Side-chain substitutions in a minibinder against a Halocatena marina UPF0058 family protein

Target sequence: MRKQDFIYLHGLLDRVCVVMQTRGDLSDEELTPYRTLDTSPTAVYHPKQEHEQAVKTLASILTEAIESDQSPPAHADSSRRIH

Starting design, 82 residues: SALEEFLRFSRAVKESGSPELIYAFAAAPYEGLVEFPDISPEIREIGLRNYEEAAGLLPPEDREKLERYAEYLEEEKRRRNQ

Predicted starting complex, target first:
């Protein structure tokens, strides 16, 4: 894969990540492995391998969050949704 | 591999049943296809297939919104390139 391929996939993952964060589907703690890489999709001058690692890490985090029944409001505050 | 993890993610989104996640998944690849003409043919094909499949999973009103957005992006790119 080329560098532009990884940047493309990275940007896609980041856009979905933002939506999931806004919905409360992800915690800051779940994103720590990705944030520690310190490589954003707009860091076009960063090496290909940093974008590759970012794609791998972020895709895994988002996949786990989507597939998990462990939603962010796991402490059963369903009254918030009724209110 | 990174591609394998991305394909796993793509499947999870499409199977999520969430119009909001599916919309974001479809719109973001389309933005990238417009902005990055130099991606490899294999990744371009994956992106286009993901867009078509995601659009097909959306309710009609969300699909129309996505199509309008895609048209807007194409027009904006045309204006930039003359």
């Amino acid at each position: 894969m080329r560098k532009q391929d990884f940047i493309y996939l990275h940007g896609l993952l980041d856009r979905v990540c933002v939506v999931m964060q806004t919905r409360g589907d992800l915690s800051d703690e779940e994103l720590t492995p990705y944030r520690t890489l310190d490589t954003s999709p707009t860091a076009v001058y960063h090496p290909k391998q940093e974008h590759e690692q970012a794609v791998k890490t972020l895709a895994s985090i988002l996949t786990e969050a989507i597939e998990s029944d462990q939603s962010p409001p796991a402490h059963a505050d369903s009254s918030r949704r009724i209110h | 591999s990174a591609l394998e993890e991305f394909l796993r993610f793509s499947r999870a989104v499409k199977e999520s049943g969430s119009p909001e996640l599916i919309y974001a998944f479809a719109a973001a690849p389309y933005e990238g296809l417009v902005e990055f003409p130099d991606i490899s043919p294999e990744i371009r094909e994956i992106g286009l297939r993901n867009y078509e499949e995601a659009a097909g999973l959306l309710p009609p009103e969300d699909r129309e919104k996505l199509e309008r957005y895609a048209e807007y992006l194409e027009e904006e790119k045309r204006r930039r390139n003359q």

The site on the UPF0058 protein was mostly helical, with a hydrophobic patch formed by target L9, L12, L13, V16, V19, L62 and I66. The binder's first helix laid F6 and F9 against this patch. Its second helix ran past target R23, R15 and Y8, and the following loop and third helix met the target's N-terminal end around D5. All structures and binding effects described here were computed, and none has been tested experimentally. Each trial modified the working design, the best one up to that point, and was compared with it.

In trial 1, A2I/L21M/E31W was predicted to disfavor binding. Binder I2 added contacts with target M1 and E52, and M21 moved from target R23 to M20 and I66. On the second helix, W31 gave up the glutamate's salt bridge to target R15 and found no steady partner, while binder F9 lost its backbone hydrogen bond to target T63. The lost polar contacts may have outweighed the added packing, though no substitution was tested alone.

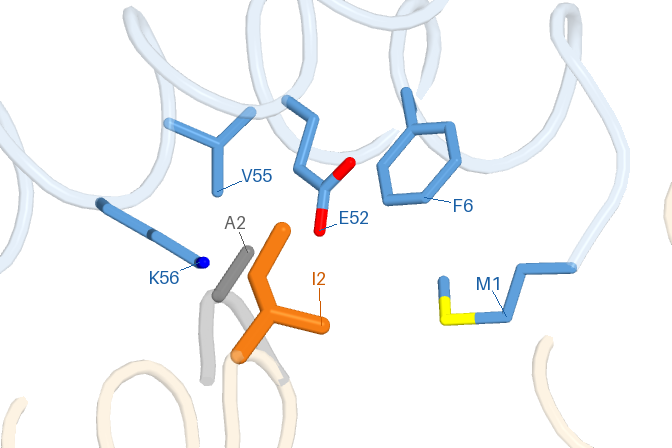
A2I beside target M1, F6, E52, V55 and K56, with the old side chain in gray, the new one in orange and target residues in blue. In every panel, a dashed line is a polar contact in that particular model; some don't hold up in repeat predictions, and the text doesn't count them.

Introduced into the first helix in trial 2, F9N/A12I/V13W was a large setback for predicted binding. Binder F9 had packed against target L13, V16, A59, L62 and I66. The small, polar asparagine hydrogen-bonded to target T63 and the A59 backbone but left that greasy surface uncovered, a plausible cause of the drop. Binder I12 added target T63 to its contact with I66, and W13 made no lasting contact.

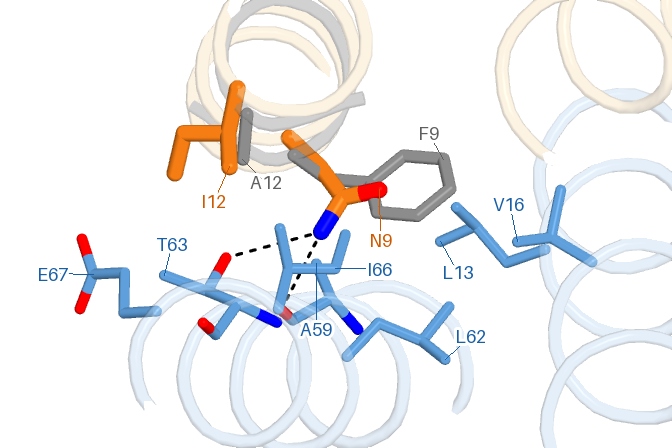
F9N and A12I with target L13, V16, A59, L62, T63 and I66.

With S18D swapped in for trial 3, the binder was expected to bind much like the working design. The serine, in the loop between the first two helices, had only grazed target R23, whereas the aspartate formed a salt bridge with it. That arginine already paired with binder E20, so a second acidic partner may have had little to add. The substitution was not kept.

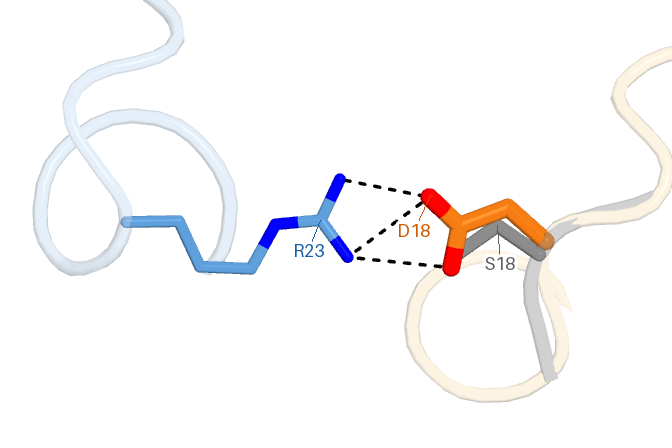
S18D and target R23.

Per the model, F6Y/F9N/I39Y in trial 4 probably lowered affinity. Binder Y6 retained the phenylalanine's contacts with target L9, L12 and L13, while N9 held on to only L13 from its former hydrophobic neighbors and hydrogen-bonded to target T63. In the loop after the second helix, Y39 kept target Y8 but lost Q4 and D5. Reduced packing at position 9 was again a suspect, as was the loss at 39.

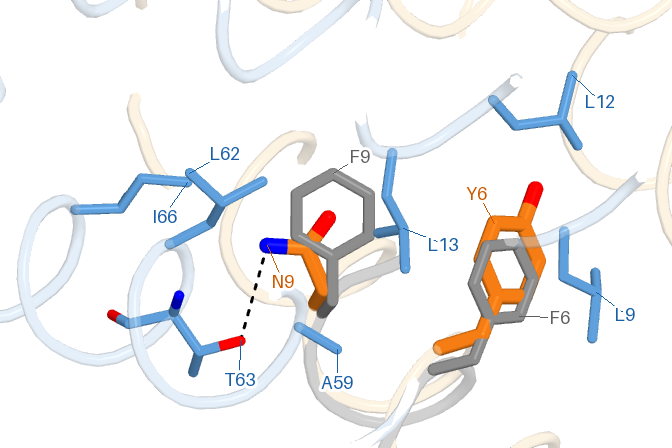
F9N and F6Y among target L9, L12, L13, A59, L62, T63 and I66.

In trial 5, E20S on the second helix had a neutral influence on predicted binding. The glutamate had packed on target V19 and R23 and formed a salt bridge with the arginine. Serine offered just a hydrogen bond to that arginine, while binder L21 picked up target M20. Together with trial 3, this suggested that charge pairing with target R23 mattered little. The working design retained E20.

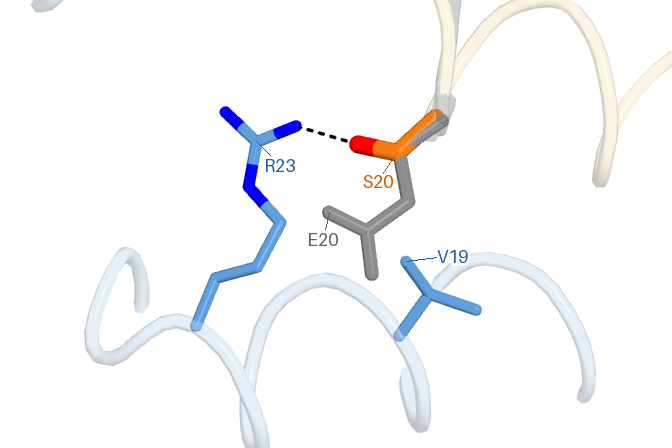
E20S near target V19 and R23.

L3Q/E5M/A28L, introduced in trial 6, was a modeled setback for binding. Binder Q3 largely withdrew from target M1, and M5 reached target S60 as well as K56. On the second helix, A28 had rested on target L12 and R15, but the leucine touched only R15. Binder F9 also lost target A59 and its hydrogen bond to T63. A bulkier residue at 28 may have kept the helix from seating closely, although the other substitutions could have contributed.

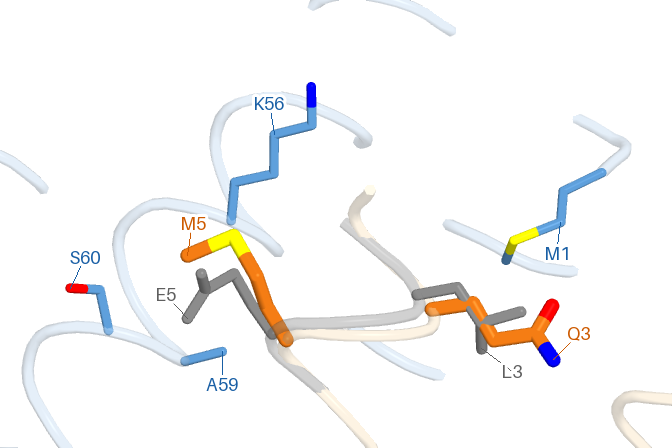
E5M and L3Q with target M1, K56, A59 and S60.

Trial 7 swapped in A2V, and the binder ended up about level with the working design in predicted affinity. Near the start of the first helix, valine kept the alanine's contacts with target F6, V55 and K56 and added E52. Binder E5 and F9 meanwhile lost touch with target K56 and A59, respectively. This position seemed to accept a little more bulk without rewarding it, and the alanine stayed.

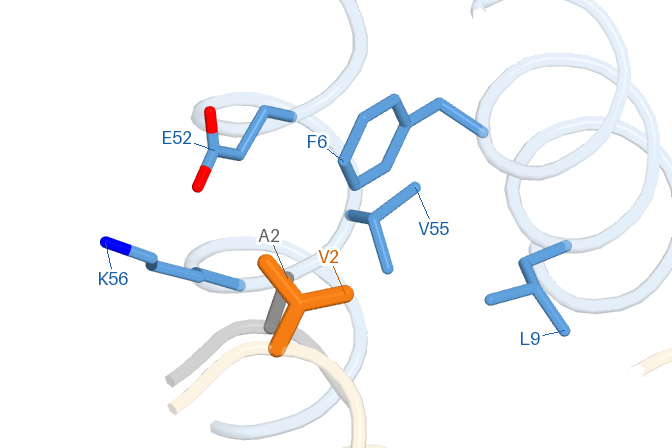
A2V with target F6, L9, E52, V55 and K56.

According to the model, R8F in trial 8 probably did not alter affinity. Both arginine and phenylalanine merely brushed target T63 from the first helix. Exchanging a positive charge for an aromatic ring would be expected to matter at a buried position, so the indifference suggested that this one lay at the rim. The substitution was not carried forward.

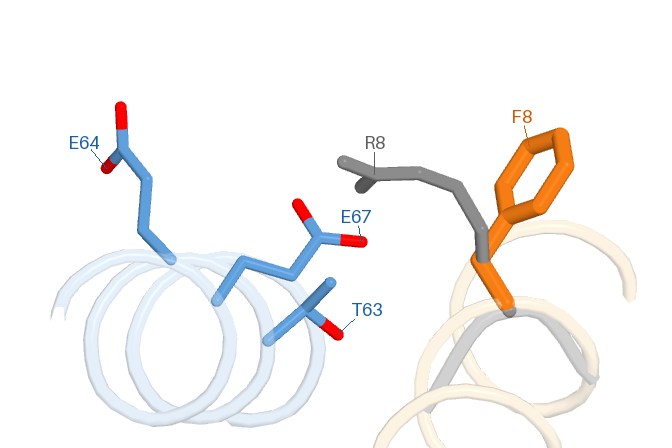
R8F beside target T63, E64 and E67.

In trial 9, F6Y/A24D/A26L was computed to disfavor binding. Binder Y6 again preserved the contacts with target L9, L12 and L13, and position 26 had no steady partner before or after. Binder A24 had packed on target V19, whereas the aspartate lost that contact and only skimmed target R23. A carboxylate beside a hydrophobic surface is costly to desolvate, as is a tyrosine hydroxyl, and either could have outweighed the new contacts of binder F25 with target V16, V19 and M20.

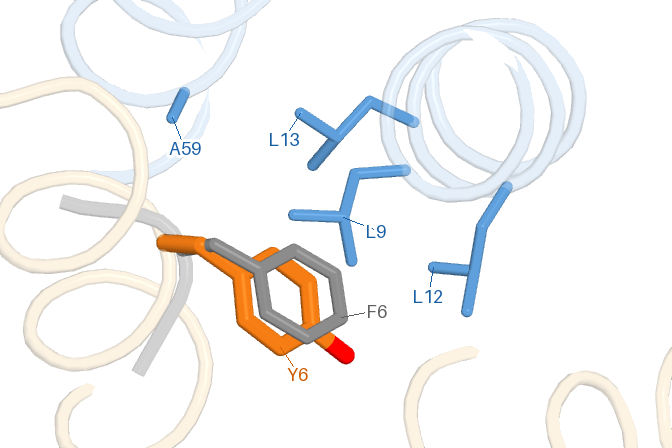
F6Y with target L9, L12, L13 and A59.

Introduced together in trial 10, R8S/A28V/S40K amounted to a large predicted setback. Binder S8 remained marginal to target T63, and V28 still touched target L12 and R15. In the loop before the third helix, K40 kept the backbone hydrogen bond to target D5 but lost the serine's additional one. Binder A24 and L33 also came away from target V19 and Y8, respectively. The lost hydrogen bond and crowding by the branched valine were both plausible causes, and the trial could not separate them.

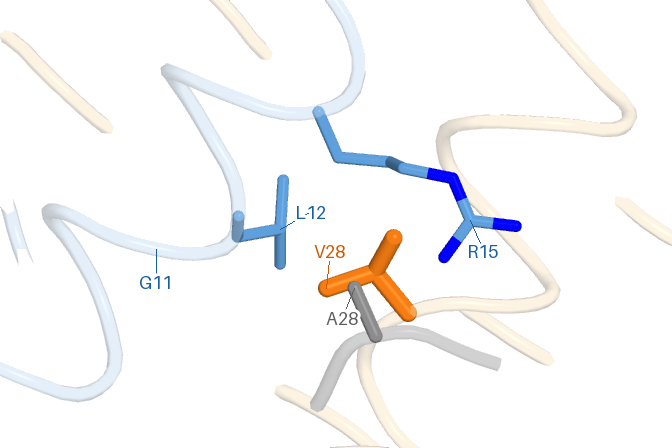
A28V against target G11, L12 and R15.

Swapping in R8F/E20Q/E31L for trial 11 gave a binder predicted to be weaker. Binder F8 again barely reached target T63, and Q20 replaced the salt bridge to target R23 with a hydrogen bond while losing target V19. Binder L31 lost the salt bridge to target R15 and gained no firm contact. Since R8F and removal of the charge at 20 had each been neutral alone, the loss of E31 was the likeliest explanation, consistent with trial 1.

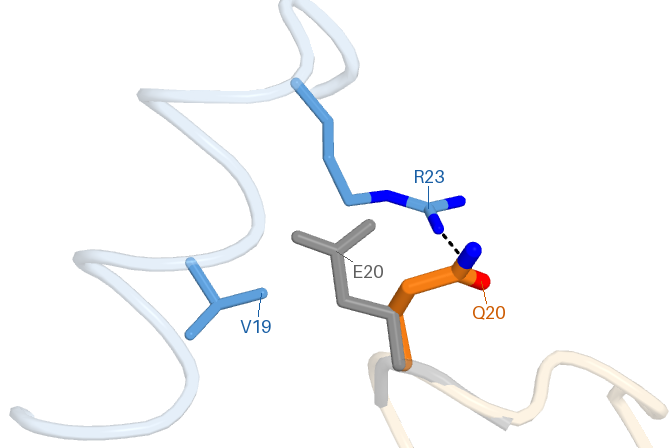
E20Q near target V19 and R23.

Per the model, F6I/F9H/E20T in trial 12 probably lowered affinity by a large margin. No reliable bound arrangement emerged, so the new contacts could not be read. The substitutions removed both first-helix phenylalanines from the patch around target L13, leaving a smaller branched residue and a more polar ring. Given the tolerance for serine at binder position 20, this seemed a likelier cause than the threonine.

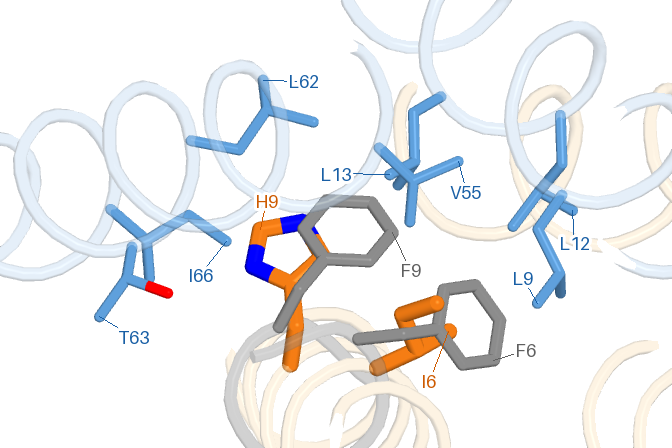
F9H and F6I with target L9, L12, L13, V55, L62, T63 and I66.

In trial 13, F25M/G32Y/L33V on the second helix was predicted to favor binding. Binder G32 had scarcely touched target Y8, whereas the tyrosine packed on target G11 and P41. Glycine's lack of a side chain leaves room on a helix surface, and the ring may have filled that space over target G11. Binder M25 only grazed target L12 and V16, and V33 lost the leucine's packing on target Y8. Binder P29 traded its backbone hydrogen bond to target Y8 for packing. The gain belonged to the combination, which became the working design.

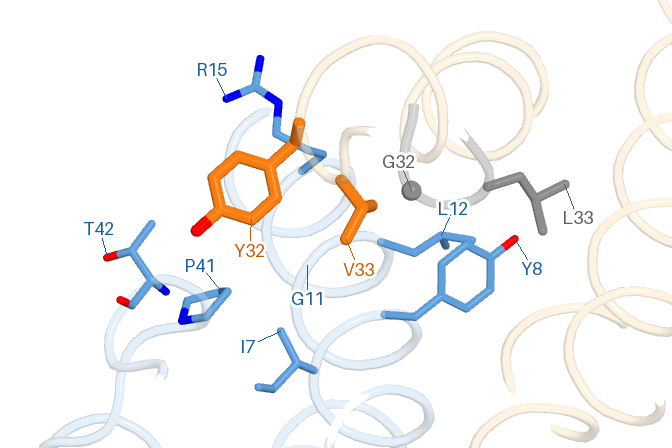
G32Y and L33V with target I7, Y8, G11, L12, R15 and P41, with the earlier binder superposed on the new pose.

Introduced into this design in trial 14, the reversion V33L was a setback for computed binding. Neither residue had a steady target contact, and elsewhere binder R8 even gained a salt bridge to target E67, so the contacts did not account for the result. The comparison did show that the model preferred valine to leucine alongside M25 and Y32, so Y32 could not simply be given all the credit for trial 13. V33 stayed.

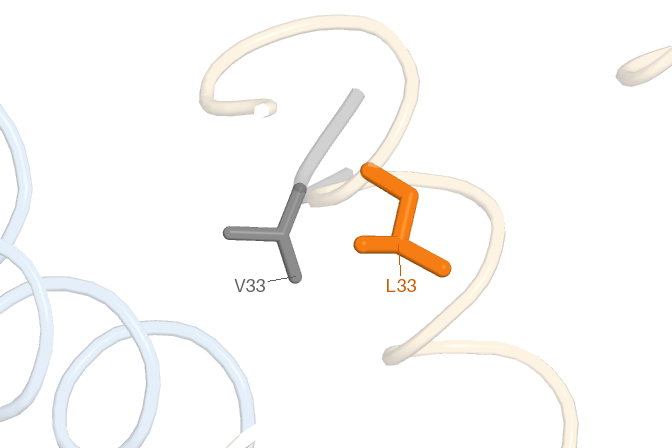
V33L with the earlier binder superposed on the new pose and no target residue near enough to be drawn.

With A24Y swapped in for trial 15, the binder ended up weaker in the prediction. The tyrosine packed on target V19 just as the alanine had, reaching no new partner, and the contacts showed no obvious penalty. Taken with the aspartate in trial 9, the result suggested that this point on the second helix suited a small, nonpolar side chain. The alanine was retained.

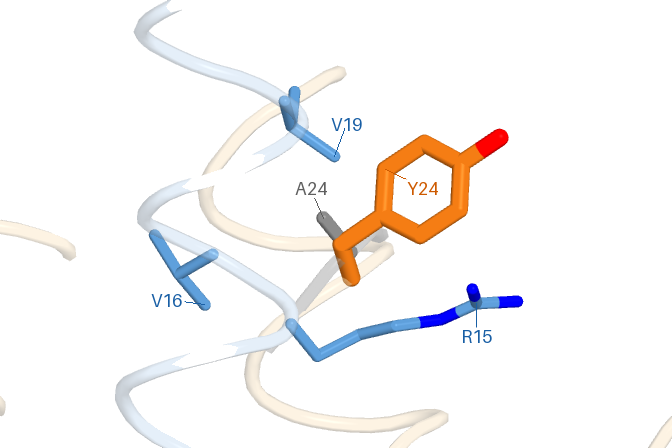
A24Y with target R15, V16 and V19.

The model indicated that E5Y in trial 16 probably left affinity unchanged. On the first helix, the tyrosine kept the glutamate's packing on target K56 and extended to S60, as methionine had in trial 6, while binder F9 lost target A59. Extra contact with this polar edge apparently brought no net benefit, and the substitution was not adopted.

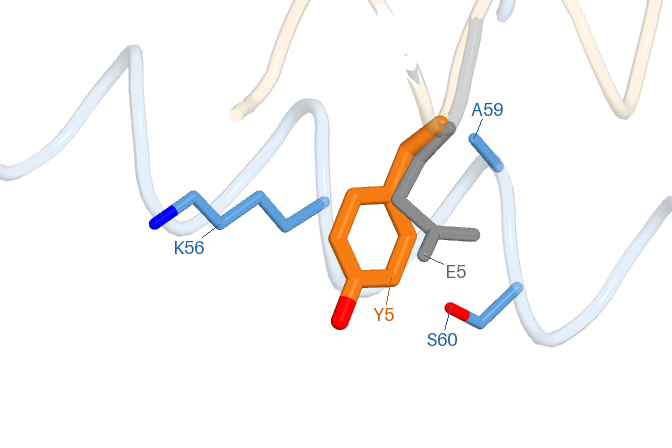
E5Y beside target K56, A59 and S60.

In trial 17, P29A within the second helix favored binding in the model. The proline had packed on target Y8 and L12, whereas the alanine made a backbone hydrogen bond to target Y8. Nearby, binder Y32 gained packing on target L12 and a hydrogen bond to R15. Proline had made a backbone bond to the same tyrosine in the starting design, so that bond was not unique to alanine. More plausibly, removing the rigid ring let the helix settle and brought Y32 closer. P29A joined the working design.

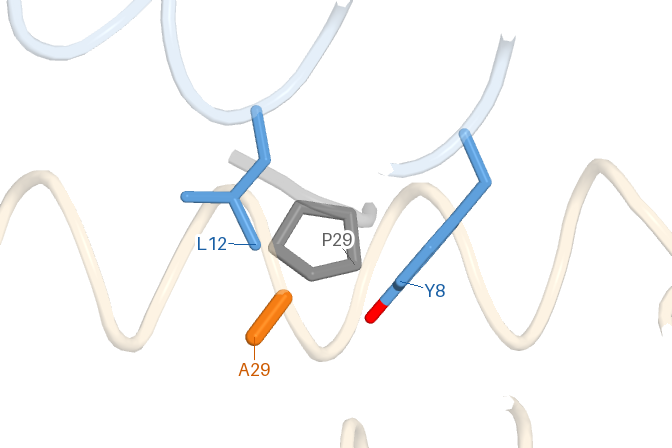
P29A with target Y8 and L12.

Introduced in trial 18, V33P was a predicted setback. Binder V33 by then packed on target Y8, and proline kept that contact, but binder Y32 lost its hydrogen bond to target R15 and binder R8 lost target T63. Proline cannot donate a helical backbone hydrogen bond and may have disturbed the turn carrying Y32. With leucine also disfavored, position 33 seemed to matter through local geometry more than direct contact. The valine was kept.

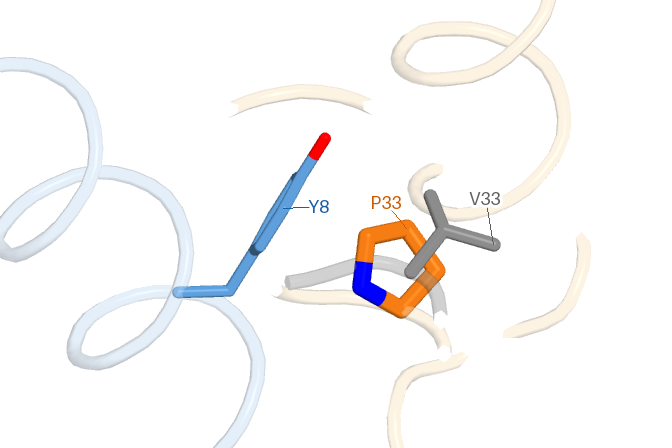
V33P and target Y8.

The best design overall came from trial 17 and carried F25M/P29A/G32Y/L33V. It was predicted to bind better than the starting design, with a confidently modeled interface.

Final design: SALEEFLRFSRAVKESGSPELIYAMAAAAYEYVVEFPDISPEIREIGLRNYEEAAGLLPPEDREKLERYAEYLEEEKRRRNQ

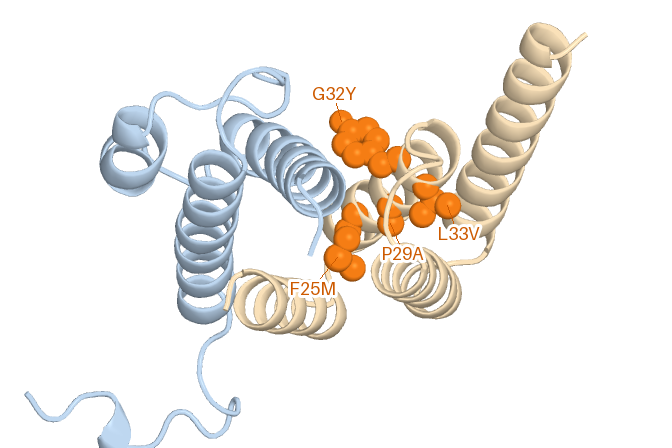
The final complex, with the target in pale blue, the binder in pale orange and side chains that differ from the start as orange spheres.

For this target, the predictions favored large hydrophobic rings at binder positions 6 and 9, covering target L9, L12, L13, V16, L62 and I66. They also favored keeping E31 paired with target R15 and S40 hydrogen-bonded to target D5. Every variant that changed one of these positions fared worse, though always in company with other substitutions. On the second helix, the preferred arrangement placed Y32 against target Y8, G11, L12 and R15, supported by alanine at 29 and valine at 33, with small residues at 24 and 28. The separate value of M25 remained unresolved.

The predictions argued against polar residues at binder position 9, bulk or charge at 24, proline at 29, and leucine or proline at 33, and more tentatively against enlarging 28. Larger or aromatic side chains at 2, 5 and 8, and adding or removing a salt bridge to target R23, brought no predicted gain.